# Mutations in a minibinder against adenylyl-sulfate kinase

A tryptophan in a loop marks this site on bacterial adenylyl-sulfate kinase, where it accompanies a hydrophobic surface of leucine, isoleucine and phenylalanine side chains. A 79-residue minibinder meets that surface mainly through its first and fourth helices. All structures and outcomes described here are computed predictions, and none has been tested experimentally.

Target sequence: MGAVYWFTGLSGAGKTTLGESFFKELKKQGAHVIFLDGDAIRDILGNPWGHSIEDRKKYARSYGKLCQFFSNQGVDVVCATISMFHEIRHWNRNNIARYQEIYVKVPLDILKQRDSKGIYSKAREGEINQVMGMDLEFEEPLTPDCVIVNDGTRSIDDITHSLIESLG

Starting binder sequence: SSEEEELRYVAYQGLQGFYKRSPGPDAERIARLIREGKYEEAARILKRKVRRYSSLSARDLALLLKAFAKFEEEYRRRQ

This is the structural model for those sequences.
Amino acid sequence: MGAVYWFTGLSGAGKTTLGESFFKELKKQGAHVIFLDGDAIRDILGNPWGHSIEDRKKYARSYGKLCQFFSNQGVDVVCATISMFHEIRHWNRNNIARYQEIYVKVPLDILKQRDSKGIYSKAREGEINQVMGMDLEFEEPLTPDCVIVNDGTRSIDDITHSLIESLG
Amino acid sequence: SSEEEELRYVAYQGLQGFYKRSPGPDAERIARLIREGKYEEAARILKRKVRRYSSLSARDLALLLKAFAKFEEEYRRRQ
């Protein structure tokens, strides 16, 4: 069974950057591992759904099923996704034998100040809606296997090596 | 379950999206390669032509194409 490393967090929290760094390190160490980014997966799927709570749950269920599929074939998976729903994390933990849940946490106020993709300002100005942490509520992980506070005080490399030591 | 049916439908739509995003003569070639199970060849073409797949290796993209092709086949069979 392959290990699934589920990197979850709000938009702009750094989950994709950290997930990709972790993926590259696993690959450097010889793992057969795939990197699944939620935005990339949406594009590969042809963007079949929107961004409502129910639509986001459909995407999240699809990510969990893909992770399970690769894990059952002995392929390790690093998955970077928002997908902040209790029902999704519960399903993953109960249905993926080697599941590691990594919460990349940044206080919402800091995310809004960073606004690295302009998502939070666009949501405030009405250019977009259905943004987790603005007009959509999110369900913060209650029992993650690891919490990374990504407040800018540690380098990506330092965080990655710490994760490898604790999860690897 | 309904989650499995959703994933199968999503895989069907995703493969149709691959064909649409592969412009010109490559679209027909990619479609044939996928039907013939030549997923690594299809993945190499997709990686060269579509920048958004650059984060996946050709091998990983091939595994994903194989997963979607399997789910699409299962979806078609259940219709």

Each mutant is built on the running best, initially the starting binder, and compared with it. Mutations are always in the binder.

## Leu7Pro/Asp60Val/Leu64Asn

Leu7, in helix 1, rests against target Ser62 and Lys65. In helix 4, Asp60 touches target Ile34, and Leu64 meets target Ile44, Leu66 and Phe70. The mutant's predicted interface is likely worse than that of the running best, and no reliable pose emerges. Proline may disturb the helix and asparagine may suit the hydrophobic surface poorly, but the effects cannot be separated.

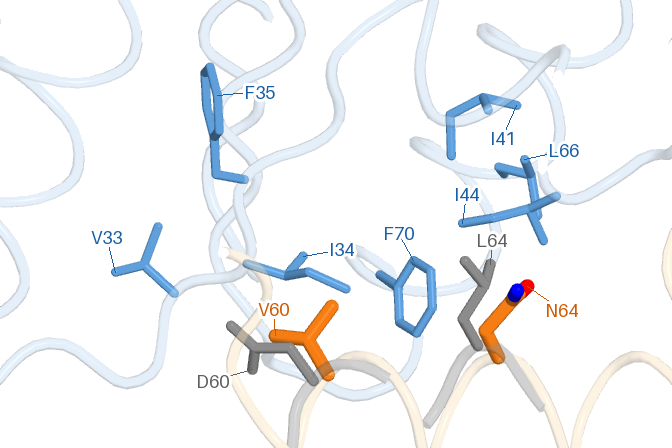
Leu64Asn and Asp60Val laid onto the earlier pose, with old side chains gray, new ones orange, and target residues, including Ile34, Ile44 and Phe70, blue. Only one of the repeated predictions is pictured each time, with dashes for its possible hydrogen bonds; some don't hold up in repeat predictions, and the text doesn't count them.

## Phe18Ile

Phe18, in helix 1, lies against target Ile44. The predicted interaction benefits from Phe18Ile, which is carried forward. Isoleucine only grazes the same residue, so the contacts do not explain the gain.

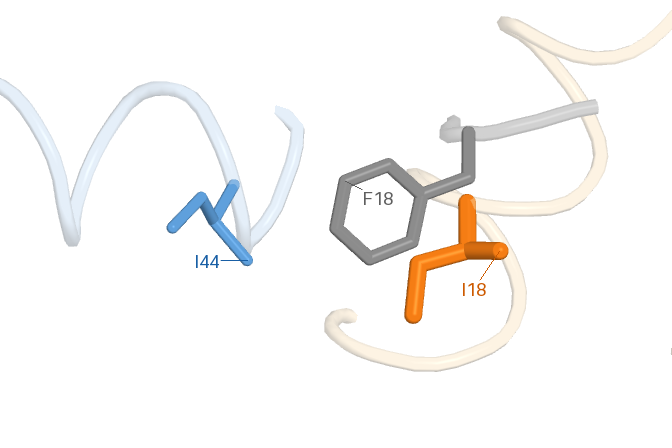
Phe18Ile beside target Ile44.

## Asp60Tyr

Asp60 sits against Ile34, on a strand of the target. With Asp60Tyr, predicted affinity falls sharply. The binder cannot be placed with confidence, perhaps because a bulky ring fits poorly where the short carboxylate sits.

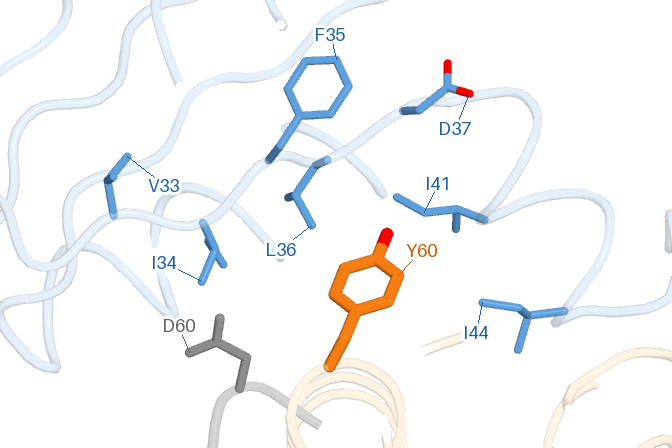
Asp60Tyr with target Val33 to Asp37, Ile41 and Ile44.

## Leu7Ser/Val10Ile/Arg59His

Leu7 touches target Lys65, Val10 in the same helix brushes target Leu45 and Ser62, and Arg59 in helix 4 hydrogen-bonds to target His32. The mutant is predicted to lose affinity, and its pose is uncertain. Lost hydrophobic packing at position 7 or shorter reach at position 59 could contribute, though no mutation is isolated.

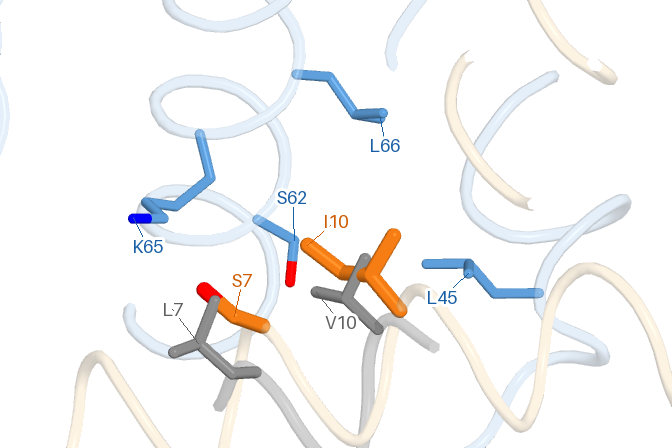
Val10Ile and Leu7Ser with target Leu45, Ser62, Lys65 and Leu66.

## Leu64Phe

In the running best, Leu64 contacts target Phe70. Leu64Phe is predicted to make the binder bind better, and it is retained. The ring reaches target Ile34, Leu36, Ile44, Leu66 and Phe70, suggesting that it fills this hydrophobic patch more completely than leucine. Binder Leu63 also gains contact with target Val75 and binder Lys66 hydrogen-bonds to target Gln73, while binder Tyr53 leaves target Ile44.

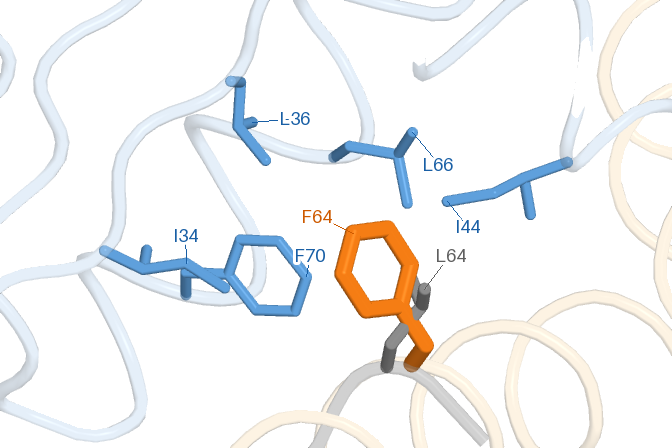
Leu64Phe among target Ile34, Leu36, Ile44, Leu66 and Phe70.

## Leu63His/Phe64Met

Leu63 lies against target Phe70 and Val75, next to the patch occupied by binder Phe64. The result for predicted binding is a large loss relative to the running best, with no dependable pose. A polar imidazole and a flexible methionine plausibly weaken the hydrophobic packing, although either could dominate.

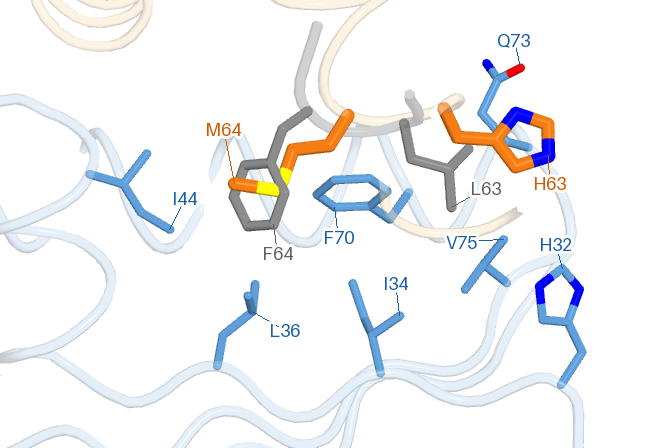
Leu63His/Phe64Met with target residues including Ile34, Phe70 and Val75.

## Phe64Tyr

Phe64 spans the target patch from Ile34 and Leu36 to Leu66 and Phe70. The modelled interface with Phe64Tyr is likely worse than that of the running best. Tyrosine hydrogen-bonds to the backbone of target Phe35 and gains target Ile41, but gives up Leu66 and Phe70. Binder Tyr53 and Leu56 pick up target Ile44, whereas binder Leu63 loses target Val75 and binder Arg59 approaches the like charge of target Lys27. Satisfying the hydroxyl appears to draw the ring away from its better position.

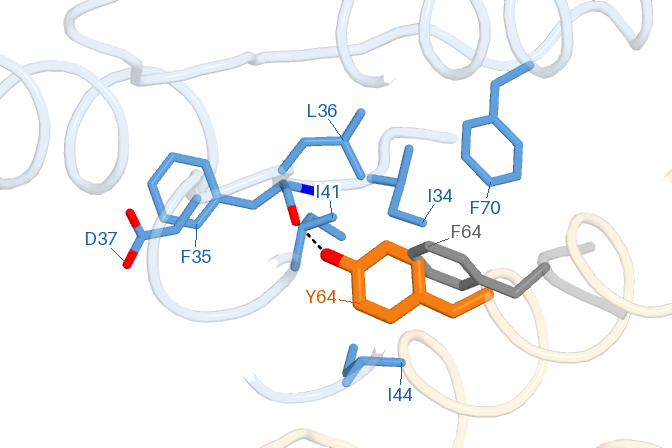
Phe64Tyr with target residues including Phe35, Ile41 and Phe70.

## Arg59Phe

Arg59 both leans on and hydrogen-bonds to His32, in a target loop. The predicted interaction suffers greatly with Arg59Phe, and no pose is convincing. A phenyl ring cannot supply the hydrogen bond, which may help to position helix 4.

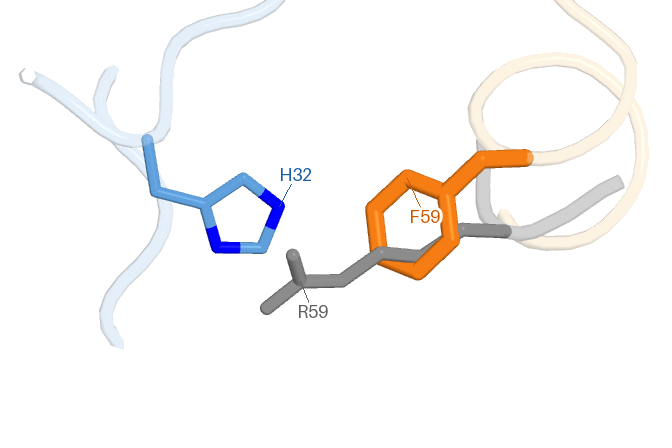
Arg59Phe beside target His32.

## Gln13His

Gln13, in helix 1, touches Pro48 in the target's tryptophan loop. With Gln13His, predicted affinity rises, and the mutant becomes the running best. Histidine keeps that contact and adds target Leu45 and Trp49, probably because its flat ring offers a broader packing surface.

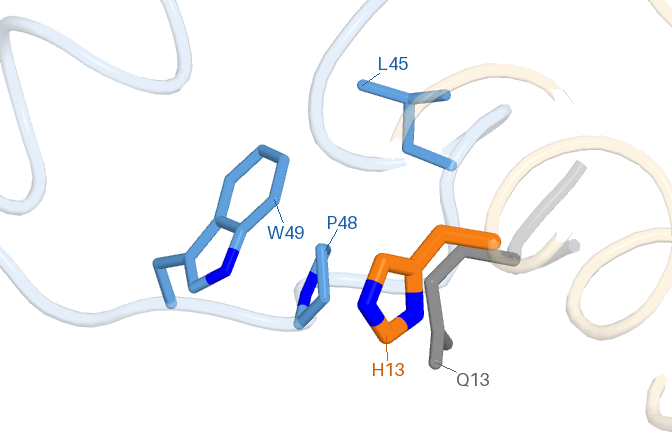
Gln13His with target Leu45, Pro48 and Trp49.

## Asp60His

Asp60 still rests on target Ile34. The Asp60His mutant loses predicted affinity. Histidine preserves the contact, but binder Arg21 loses a hydrogen bond to the backbone of target Asp43. The ring may shift the binder without adding useful packing.

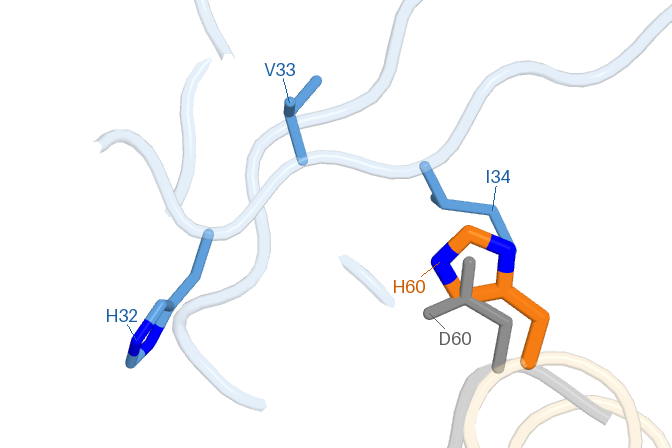
Asp60His with target His32, Val33 and Ile34.

## Val10Tyr/Ala67Leu

Val10 now contacts target Ser62 and Leu66, and Ala67, in helix 4, faces target Phe69. Together the mutations are expected to make the binder bind far worse. No reliable pose is found. Both enlarge side chains already touching the target, so crowding at either position is plausible.

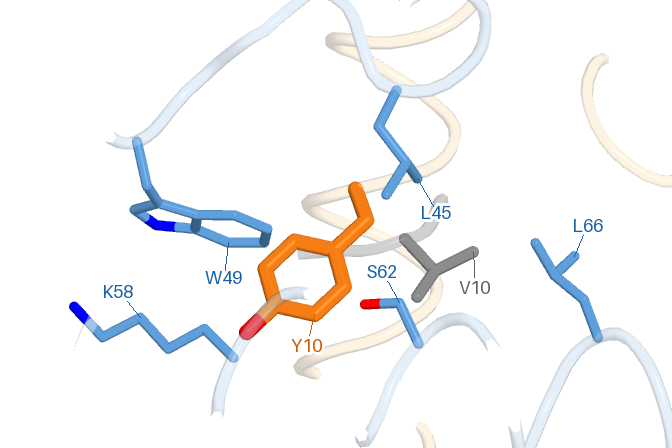
Val10Tyr with target Leu45, Trp49, Lys58, Ser62 and Leu66.

## Leu7Phe

Leu7 lies along target Lys65. For Leu7Phe, computed binding shows a loss relative to the running best. The ring finds no additional partner, and binder Glu3 loses its salt bridge to that lysine. In this setting, the extra bulk seems to bring nothing in return.

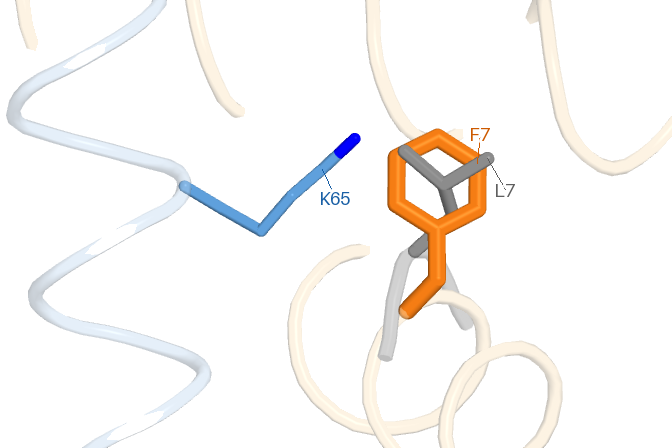
Leu7Phe beside target Lys65.

## Ala67Leu

Ala67 presents its methyl group to target Phe69. With Ala67Leu alone, the predicted interface is likely far worse than that of the running best, and the binder has no settled placement. Helix 4 probably passes too close to the target ring to accommodate leucine.

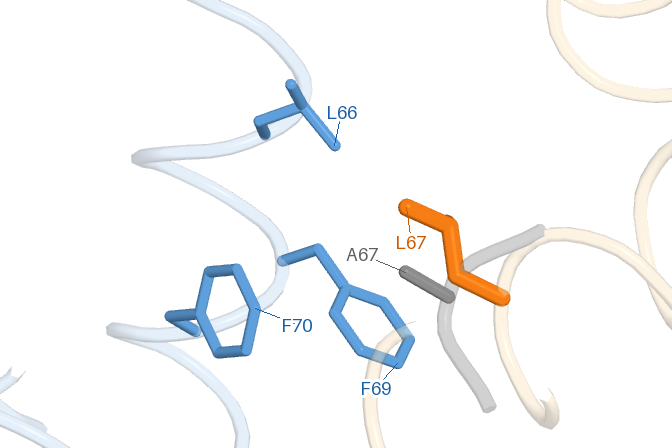
Ala67Leu with target Leu66, Phe69 and Phe70.

## Leu7Phe/Ala11Met

Leu7 touches target Lys65, whereas Ala11, a turn further along helix 1, has no persistent target contact. The predicted interaction benefits greatly, and both mutations are carried forward.

Phe7 now meets target Ser62, Lys65 and Leu66, and Met11 also reaches Leu66. Nearby contacts rearrange: binder Glu3 trades its salt bridge with target Lys65 for packing against target Arg61, binder Glu6 moves its packing from Arg61 to target Trp49 and Lys58, and binder Tyr9 leaves that tryptophan. Since Leu7Phe alone is unfavorable on the same background, Met11 makes the difference, perhaps by reseating the helix so that the ring fits. Whether Met11 would help without Phe7 is untested.

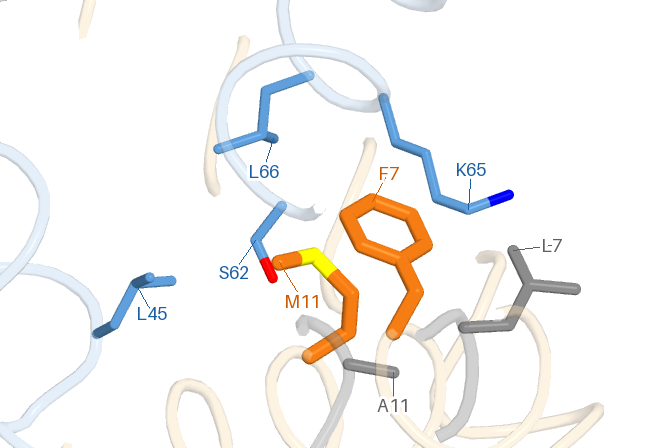
Leu7Phe/Ala11Met with target Leu45, Ser62, Lys65 and Leu66.

## Asp60His in the presence of Phe7 and Met11

Asp60 retains its contact with target Ile34 in the new running best. With Asp60His, modelled affinity falls steeply. Histidine touches target Phe23, Ile34 and Phe35, and binder Leu56 gains target Ala40. However, binder His13 loses its hydrogen bond to the backbone of target Leu45 and its contacts with target Gly46 and Pro48. The local gains apparently come at the price of displacing helix 1 from the loop.

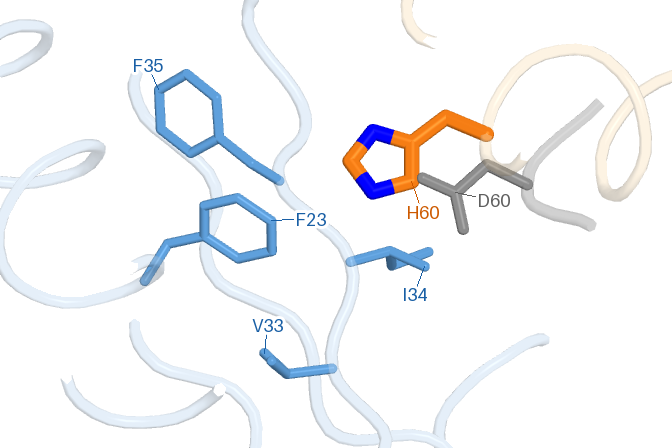
Asp60His with target Phe23, Val33, Ile34 and Phe35.

## Ala67Leu in the presence of Phe7 and Met11

Ala67 again faces target Phe69. The mutant is predicted to lose considerable affinity. Leucine touches the ring, but binder Lys66 and Lys70 no longer do, which suggests that the larger side chain props helix 4 away from the target.

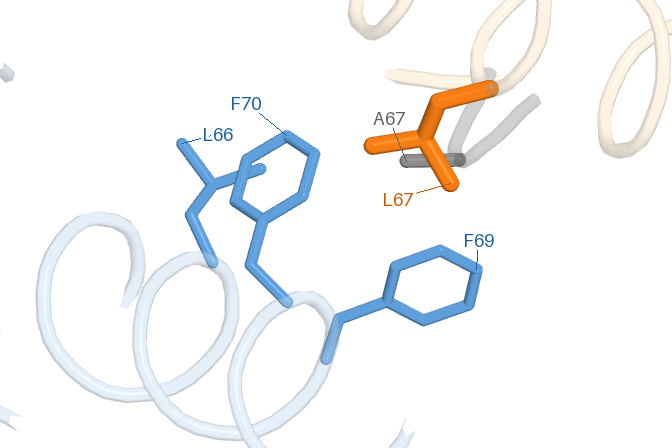
Ala67Leu beside target Leu66, Phe69 and Phe70.

## His13Val/Gly17Lys/Ser55His

His13 hydrogen-bonds to the backbone of target Leu45 and touches target Gly46 and Pro48. Neither Gly17, in helix 1, nor Ser55, in a loop, has a lasting target contact. These mutations are predicted to make the binder bind better, and all are kept.

Lys17 hydrogen-bonds to the backbone of target Gly46, while Val13 and His55 make no consistent contact. Binder Glu6 gains a hydrogen bond to target Trp49 and switches its salt bridge from target Arg61 to Lys58. Binder Met11 and Leu56 lose target Leu66 and Ile44, respectively. Lysine may take over from histidine in holding the loop, but the gain belongs to the set.

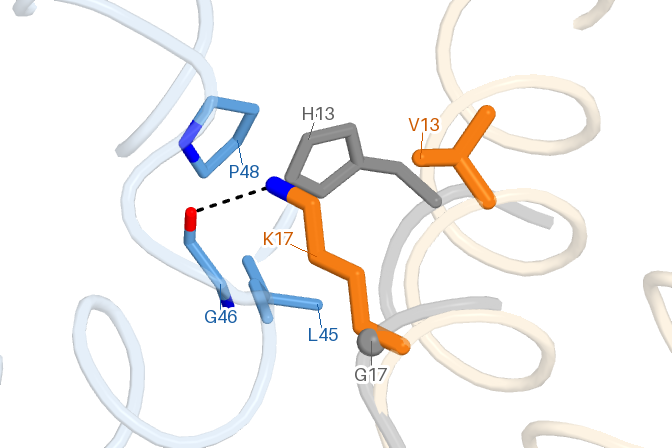
His13Val and Gly17Lys with target Leu45, Gly46 and Pro48.

## Leu7Phe/Ala11Met/Gln13Val/Gly17Lys/Phe18Ile/Ser55His/Leu64Phe

The best design overall combines these mutations. Its interface is modelled with confidence, and it is predicted to bind far better than the starting binder.

Final binder sequence: SSEEEEFRYVMYVGLQKIYKRSPGPDAERIARLIREGKYEEAARILKRKVRRYSHLSARDLALFLKAFAKFEEEYRRRQ

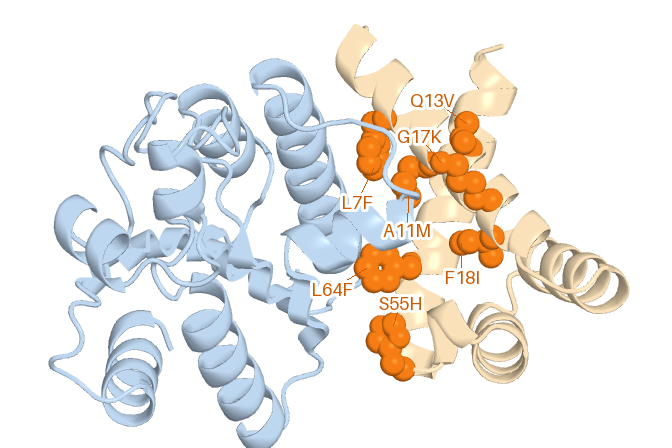
The final complex, with the target pale blue, the binder pale orange and side chains that differ from the start as orange spheres.

## What the predictions favor

On binder helix 4, the predictions favor hydrophobic packing flanked by polar contacts. Phe64 covers target Leu36, Ile44 and Phe70 and is preferred to leucine or tyrosine, with binder Leu63 and Phe68 extending the nonpolar surface. A small alanine at position 67 appears to let binder Lys66 and Lys70 join Phe71 around target Phe69. Binder Arg59 and Lys66 supply hydrogen bonds to target His32 and Gln73, and the short Asp60 is favored beside target Ile34.

On helix 1, the predictions favor Phe7 together with Met11, placing the ring against target Ser62, Lys65 and Leu66. Binder Val10 offers compact packing to target Pro48 and Trp49. Charged side chains complete the best design's interface, with Glu6 reaching target Trp49 and Lys58, and Lys17 reaching the target loop's backbone.

The changes to avoid, on these predictions, are rings at binder position 60, leucine's bulk at 67, phenylalanine at 59, a ring hydroxyl at 64, and Phe7 without Met11. Polar replacements for the hydrophobic residues at 7, 63 and 64 also look unfavorable, although serine, histidine and asparagine appear there only alongside other mutations.